The site on this target, a Retrotransposon Copia-like N-terminal domain-containing protein from rosids, posed a problem of mixed chemistry. Exposed leucines, isoleucines and prolines lay among amides and charged groups, so a binder had to cover greasy patches without leaving their polar neighbours stripped of water and short of partners. All structures and binding changes described here were computed, and none was measured.

Target sequence: MAPDNDAKPVDREKSSSTTDRDAYDSTDPYCIHHSDHPGMILASMPLTGDNYSTWSREVRISLSVKNKTGFIDGSIVKPSLTKKPIEYQRWQRCNDMILSWILNSLDPDLANSVIYAETAHEVWTDLKERFS

Starting 72-residue minibinder: MKSKEEKKEELILIFEMLQTIRENLIYAIYYYLKYRKGGNKRDYIKAVFFLRLFFKDTITGFIIILVKAADN

Predicted starting complex, target first:
């Protein structure tokens, strides 16, 4: 039994262009769908330790659907802030969103242990080492 | 030296950064107030997370503005 937490401060709003921008460039890993928000929960049950195999599979599938697995597997590398500031801003927005989704999908005590991590990849690696 | 197109793109970047900073602060306040009403530990953790993002994004945004303005 695992109740979902309340998601976000703002209810989902229907914007005028709900599908056009996604259809335009769904292959860009930096593209964020307008329905994506930091309150989303990616797994049916929070990670408690003994459910790591199921939890990690659900999260990976959710991120794969959003073309975001590169942020957790290390294939999308943090750009140089000074040499590529525009790319860095786009990367940071995605990284922070994914961090919020992972935190929403953790048991609170686990979430508290990783809230200071800077990258989604670093959290993912830490959880894999601790529970896999 | 910058074209009109380049200046427009920089203004759009700055606007998007400011919106992100604003949203993180709003989420931090929202979860803090929700925590005060209900005492839920998860809401406190979310408030701290978004507050950290707010400060991080503010510093990063300042650096980006300096880099775009500087001659490096």
């Amino acid at each position: 039994m695992a109740p979902d937490n309340d998601a976000k401060p703002v209810d989902r709003e229907k914007s005028s262009s709900t599908t056009d921008r996604d259809a335009y460039d769904s292959t860009d890993p930096y593209c964020i769908h307008h329905s994506d928000h930091p309150g989303m929960i990616l797994a049916s049950m929070p990670l408690t330790g003994d459910n790591y195999s199921t939890w990690s599979r659900e999260v990976r599938i959710s991120l794969s659907v959003k073309n975001k697995t590169g942020f957790i597997d290390g294939s999308i590398v943090k750009p140089s802030l000074t040499k590529k500031p525009i790319e860095y801003q786009r990367w940071q927005r995605c990284n922070d969103m994914i961090l919020s989704w992972i935190l929403n999908s953790l048991d609170p005590d686990l979430a508290n242990s990783v809230i200071y991590a800077e990258t989604a990849h670093e959290v993912w690696t830490d959880l894999k080492e601790r529970f896999s | 030296m910058k074209s009109k197109e380049e200046k427009k793109e920089e203004l759009i970047l700055i606007f998007e950064m400011l919106q992100t900073i604003r949203e993180n602060l709003i989420y931090a306040i929202y979860y803090y107030l929700k925590y005060r009403k209900g005492g839920n530990k998860r809401d406190y953790i979310k408030a701290v997370f978004f507050l950290r993002l707010f400060f991080k994004d503010t510093i990063t945004g300042f650096i980006i503005i300096l880099v775009k303005a500087a001659d490096n």

The binder's second helix ran from the target's Pro108, past Asp96, to Leu81, while its first helix touched the target's Ile86, Gln89, Pro38 and N-terminal segment. Each mutant was built on the working design, the best so far, and compared with it. Substituted residues are always the binder's, and the partners they touch are the target's.

## Mutant 1

Tyr27Leu/Thr60Asp altered both helices. Tyr27, in the first, had rested on the target's Pro38; Thr60, in the second, lay against Leu81 and Tyr88 and hydrogen-bonded to Gln92. The mutant was predicted to associate about as readily as the starting design and was not kept. Leucine still covered Pro38, and aspartate hydrogen-bonded to Tyr88 and Gln92, perhaps offsetting its lost contact with Leu81.

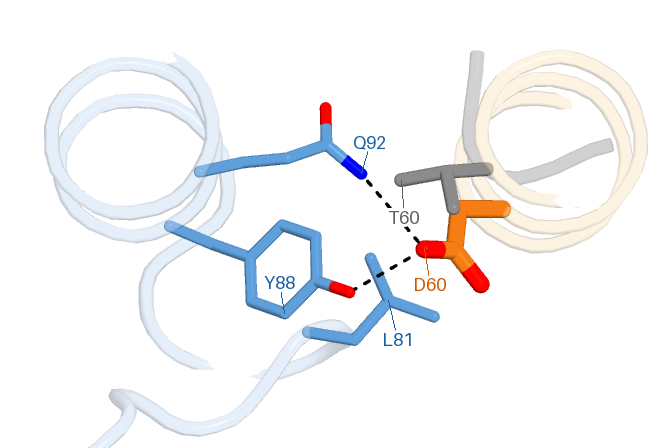
Thr60Asp beside target Leu81, Tyr88 and Gln92, with the old side chain gray, the new one orange and target residues blue. Each close-up shows one of several predicted models, with close polar atoms joined by dashes; the text counts only contacts that most of the models share.

## Mutant 2

Tyr31Ile/Lys56Phe removed a first-helix hydrogen bond to the backbone of the target's Ala7 and a second-helix salt bridge to Asp96. There was reason to expect far weaker binding. No reliable complex emerged, leaving no contacts to inspect. Putting a phenyl ring against a carboxylate was a plausible cause, but the two substitutions could not be separated.

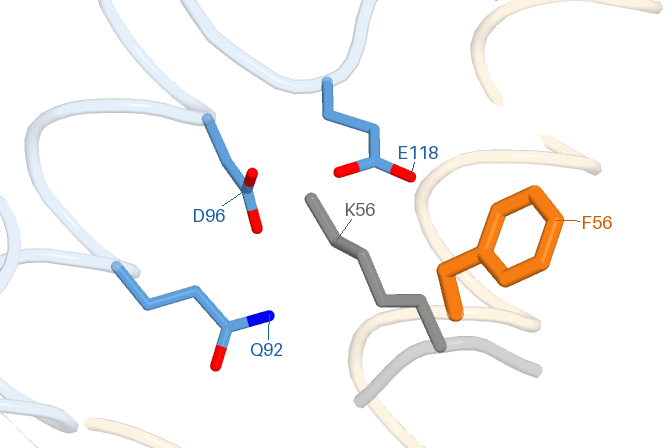
Lys56Phe with target Gln92, Asp96 and Glu118.

## Mutant 3

Arg42Asp/Ile45Val/Phe49Tyr changed successive turns of the second helix. Arg42 had bonded to the target backbone at Asn104 and Leu106, Ile45 touched Pro108, Ala111 and Asn112, and Phe49 covered Leu99, Ser100 and Leu103. The combination was expected to lower affinity. The binder shifted, and its Lys41 lost a salt bridge to Asp109. Tyr49 hydrogen-bonded to Ser100, but Asp42 kept only a Pro108 contact and Val45 only Asn112, suggesting that this end of the helix had loosened.

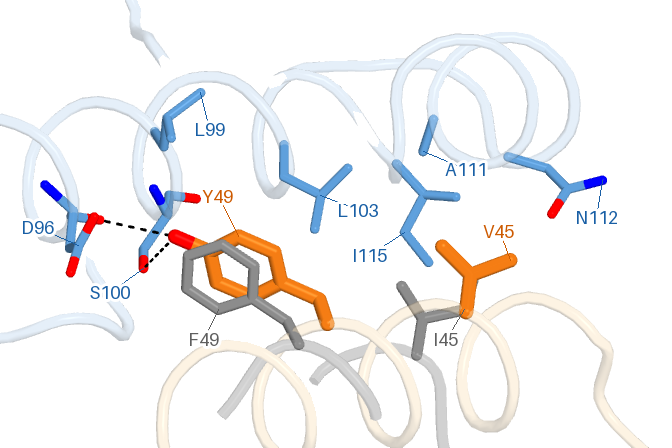
Phe49Tyr and Ile45Val with target Leu99, Ser100, Leu103 and Asn112.

## Mutant 4

In Leu13Val/Lys34Pro/Lys46Ile, the first helix gave up a leucine touching the target's Ile86 and Gln89 and a lysine grazing Asp6; the second gave up a lysine bonded to Asn104. When modelled, this hurt binding. Val13 reached only Ile86, Pro34 had no stable partner, and Ile46 merely brushed Asn104. Lost contacts or helix strain from proline could have been responsible.

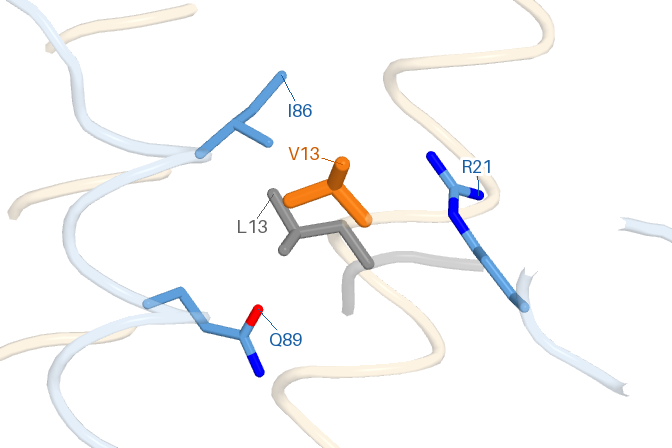
Leu13Val with target Arg21, Ile86 and Gln89.

## Mutant 5

Met17Asn/Ile64Met replaced a first-helix methionine lying on the target's Gln89 and a second-helix isoleucine against Leu81 and Pro85. Predicted affinity trailed that of the working design. Asn17 still met Gln89, while Met64 traded Leu81 for Gln89, and the binder's Thr60 also left Leu81. Poorer hydrophobic coverage may have outweighed a new salt bridge from binder Glu16 to Arg93.

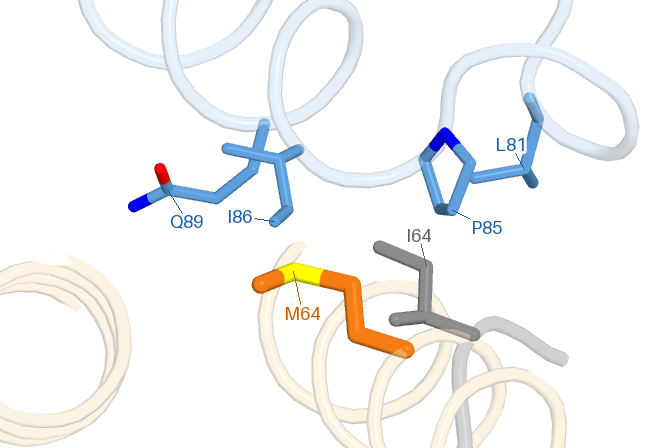
Ile64Met with target Leu81, Pro85, Ile86 and Gln89.

## Mutant 6

Lys46Tyr/Phe49Arg changed the second-helix residues that bonded to the target's Asn104 and covered Leu99, Ser100 and Leu103. This mutant was predicted to associate far less readily, and it could not be placed on the target with confidence. Burying arginine's charge against two leucines would probably be costly, although the loss of Lys46 may have contributed.

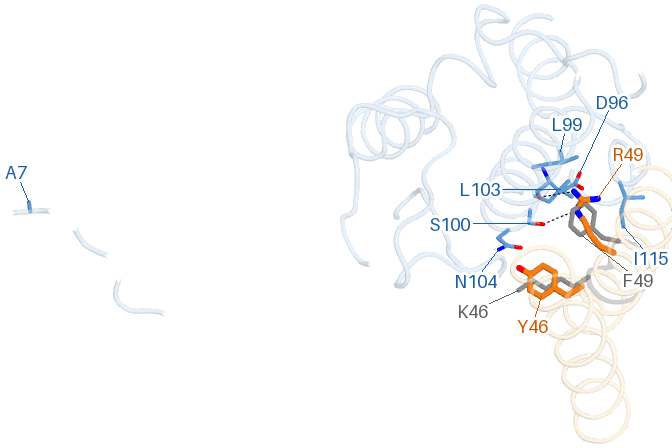
Phe49Arg and Lys46Tyr with target Leu99, Ser100, Leu103 and Asn104.

## Mutant 7

Ile45Leu/Phe50Tyr/Lys56Arg involved second-helix contacts with the target's Pro108 region, Pro38 and Asp96, respectively. The calculations gave reason to expect neither stronger nor weaker binding. Leu45 held Pro108 and Asn112, Tyr50 only skimmed Pro38 and Ser100, and Arg56 preserved the salt bridge. Hydrogen bonds to Asn104 and Gln92 disappeared elsewhere, so conserving each side chain's character apparently sufficed.

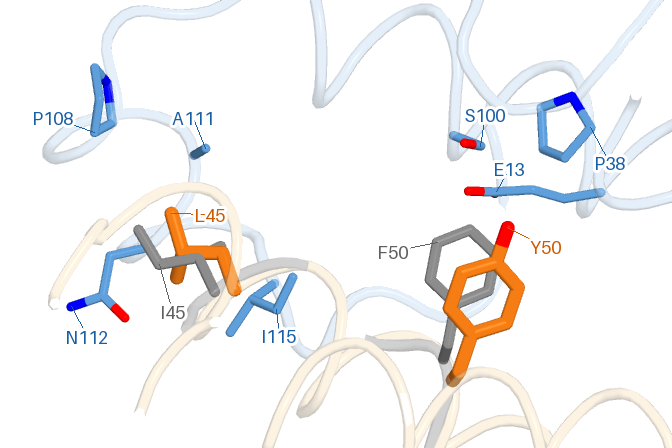
Ile45Leu and Phe50Tyr with target Pro38, Ser100, Pro108 and Asn112.

## Mutant 8

Ser3Thr/Asp57Ser paired a loop residue lacking any steady partner with a second-helix aspartate that hydrogen-bonded to the target's Gln92 and sat near Asp96. The pair was expected to raise affinity, and it became the working design. Thr3 remained free, and Ser57 hardly reached Gln92. Relief of repulsion between neighbouring carboxylates was the likeliest explanation, though Asp57Ser was not tested alone.

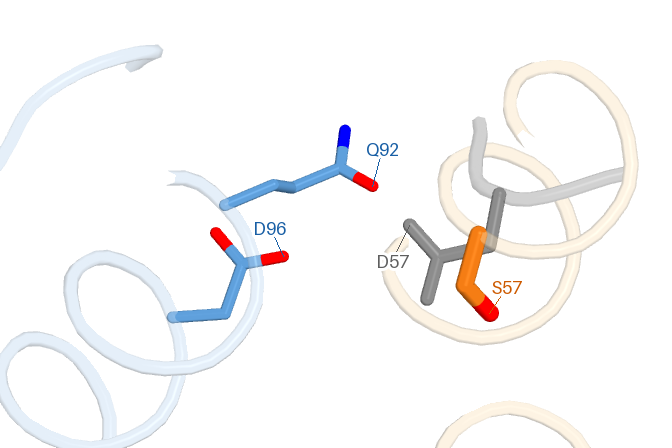
Asp57Ser with target Gln92 and Asp96.

## Mutant 9

Phe49Trp/Phe50Leu replaced adjacent second-helix rings, one on the target's Leu99, Ser100 and Leu103, the other on Pro38 and Ser100. In the model this neither helped nor hurt binding. Trp49 kept the old partners, adding Ile115 and a hydrogen bond to Ser100, and Leu50 retained Pro38. The binder's Ile45 and Lys46 lost contacts, possibly cancelling those gains.

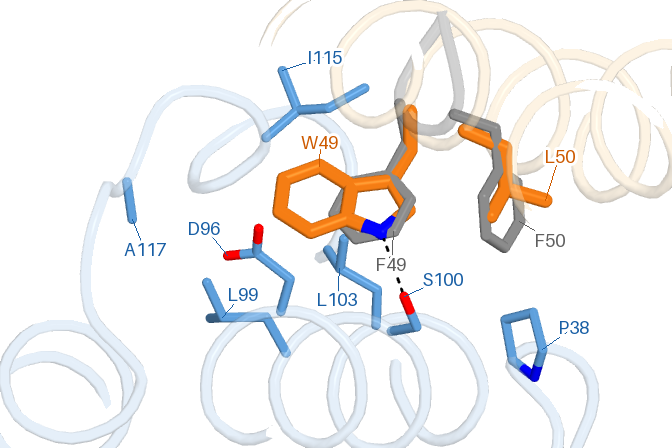
Phe49Trp and Phe50Leu with target Pro38, Leu99, Ser100, Leu103 and Ile115.

## Mutant 10

Leu13Thr/Met17Ile lay in the first helix, where Leu13 now touched the target's Ile86 and Arg90, and Met17 touched Gln89. Computed affinity exceeded that of the working design, and both substitutions were carried forward. Thr13 met Ile86 and Gln89, Ile17 stayed on Gln89, and binder Arg52 gained a bond to the backbone of Ala117. The compact side chains may have seated the helices better, but the contacts did not settle this.

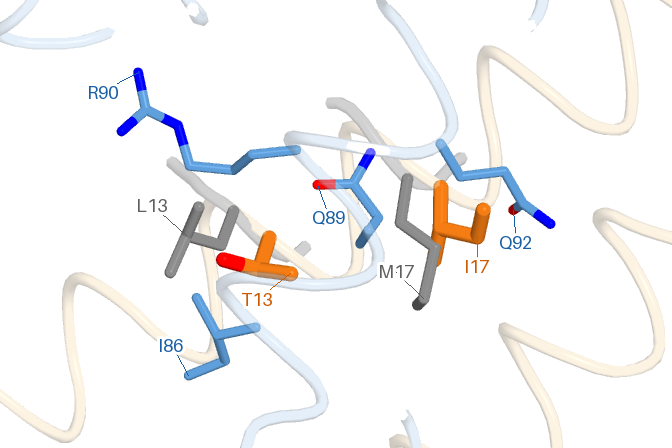
Leu13Thr and Met17Ile with target Ile86, Gln89 and Arg90.

## Mutant 11

Arg42Glu/Ile45Lys altered charge early in the second helix. Both old residues had touched the target's Pro108, with Arg42 also bonding to the Leu106 backbone and Ile45 reaching Ile115. The mutant was predicted to associate about as readily as the working design. Glu42 stayed on Pro108, while Lys45 lay on Ile115 and hydrogen-bonded to Asn112. Lysine's long hydrocarbon stem probably stood in for isoleucine.

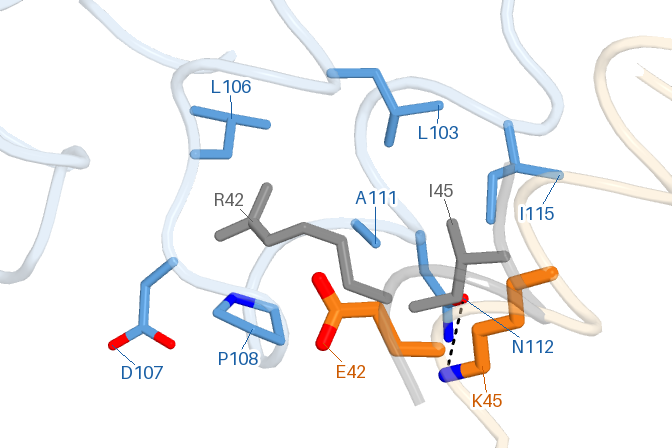
Ile45Lys and Arg42Glu with target Leu106, Pro108, Asn112 and Ile115.

## Mutant 12

Phe50Gly/Ile63Thr changed second-helix residues resting on the target's Pro38 and Leu81, respectively. Much weaker binding was to be expected. Thr63 still touched Leu81, but Gly50 made no lasting contact and the binder moved. Glycine was the stronger suspect, because it both removes the side chain and tends to destabilize a helix.

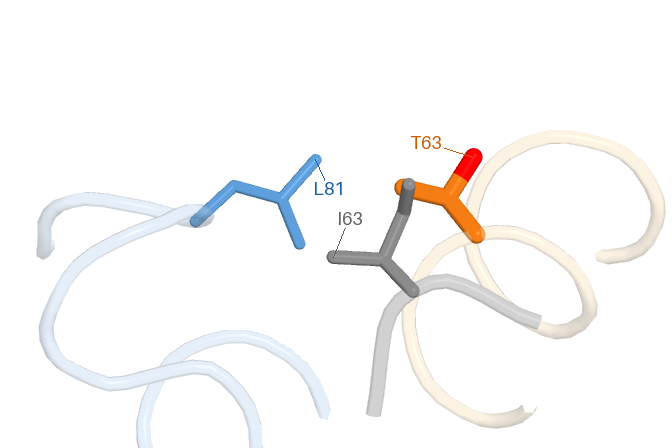
Ile63Thr with target Leu81.

## Mutant 13

Thr13Met/Arg42Ile/Val48Ile spanned both helices. Thr13 had touched the target's Ile86 and Gln89, Arg42 held Pro108 and the Leu106 backbone, and Val48 leaned on Ile115 and Tyr116. The set was expected to leave affinity essentially intact. Met13 kept Ile86, Ile42 kept Pro108, and Ile48 only grazed Ile115. New packing elsewhere, on the target's Pro38, Ser100 and Asn104, may have compensated.

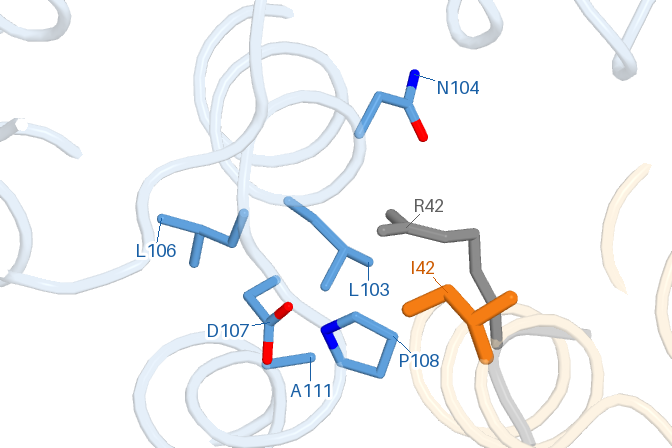
Arg42Ile with target Asn104, Leu106 and Pro108.

## Mutant 14

Ile17Leu/Thr20Val/Arg22Gln was confined to the first helix. Ile17 had lain on the target's Gln89, Thr20 scarcely reached it, and Arg22 had no regular partner. Modelled binding was neither helped nor harmed. Leu17 kept Gln89, Val20 found Arg93, and Gln22 stayed unengaged, consistent with a roughly even exchange of packing.

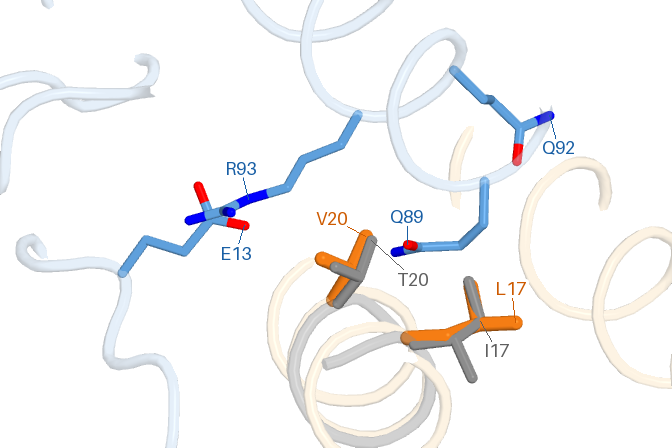
Ile17Leu and Thr20Val with target Gln89, Gln92 and Arg93.

## Mutant 15

Glu16Tyr/Arg52Lys replaced a first-helix glutamate brushing the target's Gln89 and Arg93, and a second-helix arginine that bonded to the Tyr116 and Ala117 backbone and paired with Glu118. Predicted affinity roughly equalled that of the working design. Tyr16 lay against Arg93, and Lys52 bonded to the backbone of Ile115 and Ala117 without the salt bridge. Either cation seemed able to serve this loop's carbonyls.

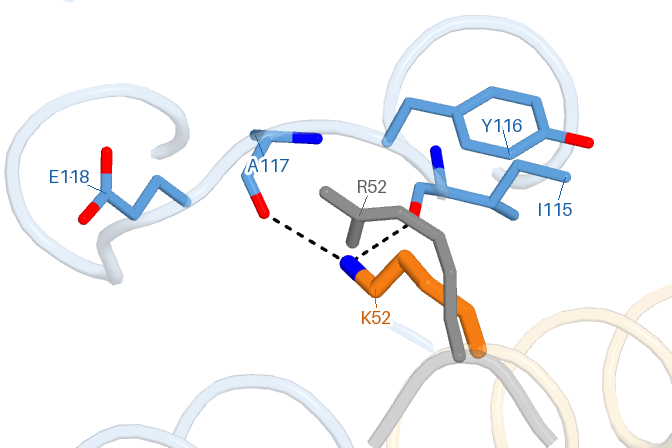
Arg52Lys with target Ile115, Tyr116, Ala117 and Glu118.

## Mutant 16

Glu10Leu/Thr13Ile/Ile63Thr involved one end of the interface, where Glu10 grazed the target's Ile86, Thr13 touched Ile86 and Gln89, and Ile63 touched Leu81. The mutant was computed to associate about as readily as the working design. Leu10 found no steady partner, while Ile13 and Thr63 kept their predecessors' contacts. Tolerance of Thr63 here strengthened the case against Gly50 in mutant 12.

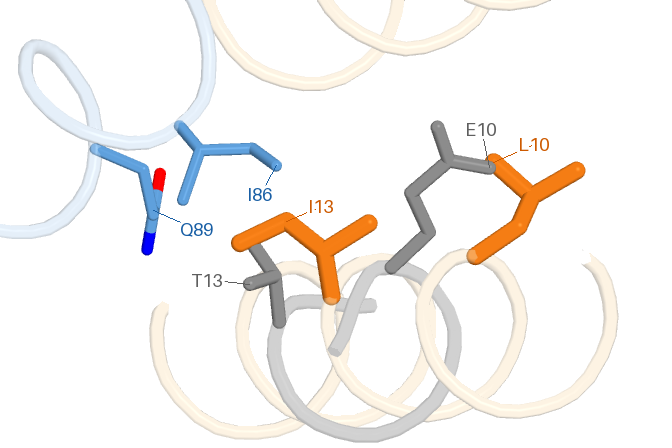
Thr13Ile and Glu10Leu with target Ile86 and Gln89.

## Mutant 17

Ile45Ala/Phe49Leu returned to the second helix, where Ile45 touched the target's Pro108 and Ile115, and Phe49 covered Leu99, Ser100, Leu103 and Ile115. There was reason to expect weaker binding. Ala45 made only glancing contacts, and Leu49 no longer reached Leu99. Both were still hydrophobic, so together they were probably too small to fill this patch.

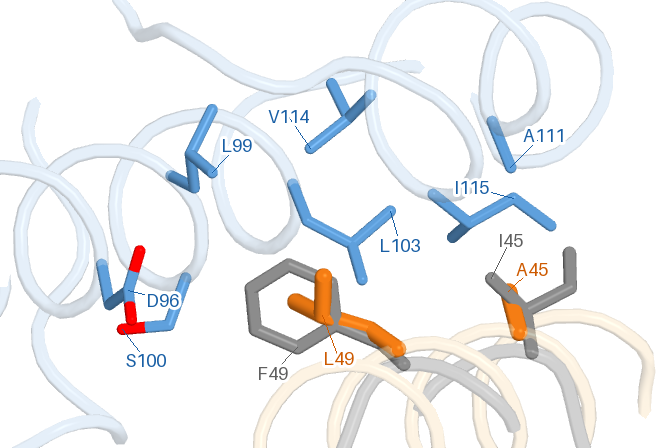
Phe49Leu and Ile45Ala with target Leu99, Leu103, Ala111 and Ile115.

## Mutant 18

Ile12Leu/Glu23Ser/Phe50His combined two first-helix positions lacking steady contacts with the second-helix ring on the target's Pro38. The set was expected to raise affinity and became the working design. Leu12 reached Thr18, Ser23 stayed free, and His50 kept Pro38. Binder Thr20 and Lys46 gained hydrogen bonds to Gln89 and the Pro38 backbone, respectively. Several small adjustments may have added up, and no single substitution could be credited.

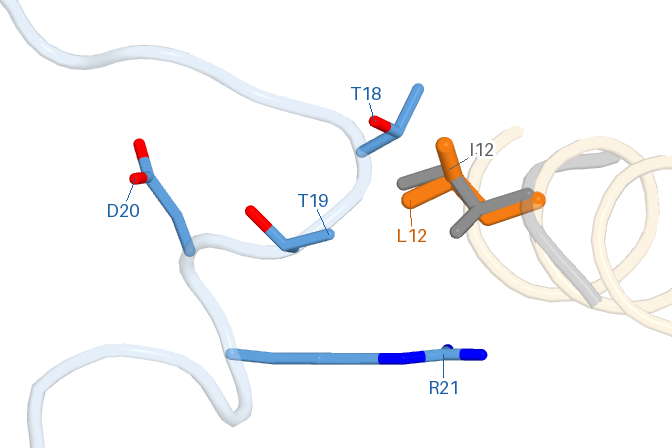
Ile12Leu with target Thr18, Thr19, Asp20 and Arg21.

## Mutant 19

Arg42Gln/Phe49His replaced the arginine then bonding to the target backbone at Leu103, Asn104 and Leu106, and the ring over Leu99, Ser100 and Leu103. This neither helped nor hurt predicted binding. Gln42 kept the Leu106 bond, and His49 covered the same patch plus Ile115 while hydrogen-bonding to Ser100. Those additions may have balanced the hydrogen bonds lost by binder Lys46.

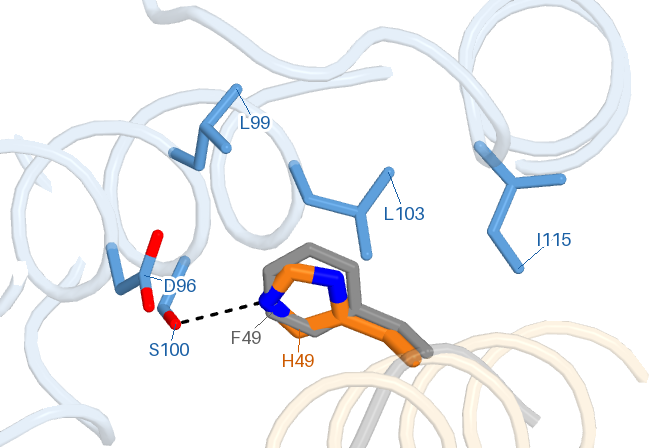
Phe49His with target Leu99, Ser100, Leu103 and Ile115.

## The design and the site

The best design overall was mutant 18, carrying Ser3Thr/Ile12Leu/Leu13Thr/Met17Ile/Glu23Ser/Phe50His/Asp57Ser. Its interface was modelled with confidence, and it was predicted to bind far better than the start.

Final sequence: MKTKEEKKEELLTIFEILQTIRSNLIYAIYYYLKYRKGGNKRDYIKAVFHLRLFFKSTITGFIIILVKAADN

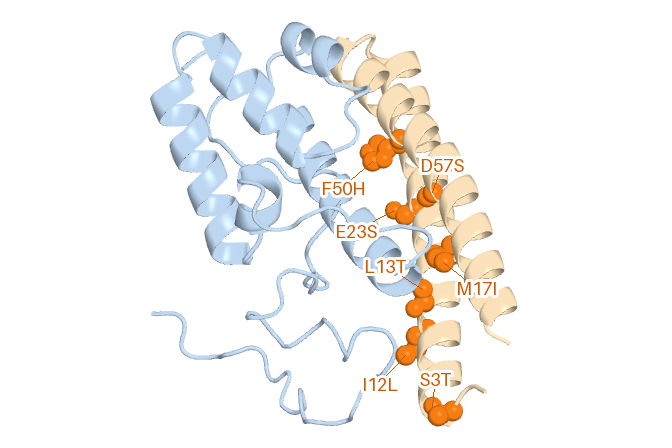
The final complex, with the target pale blue, the binder pale orange and side chains that differ from the start as orange spheres.

The predictions favored a second helix that matched the target's alternating chemistry, though every lesson came from grouped substitutions. Binder position 49 suited an aromatic ring over the target's Leu99 and Leu103: phenylalanine, tryptophan and histidine all served, although tyrosine appeared in a poorer mutant. Position 45 suited a side chain larger than valine, and position 50 one substantial enough to reach Pro38. Opposite the target's Asp96, the preference was for a cation at 56 and a neutral residue at 57. Binder Lys46, Ile64 and a cation at 52 looked worth retaining, whereas position 42 accepted varied chemistry.

On the first helix, the predictions favored threonine at 13, with methionine or isoleucine tolerated, and isoleucine or leucine at 17, against the target's Ile86 and Gln89. They disfavored designs with arginine at 49, phenylalanine at 56, small side chains at both 45 and 49, or glycine or proline introduced into a helix.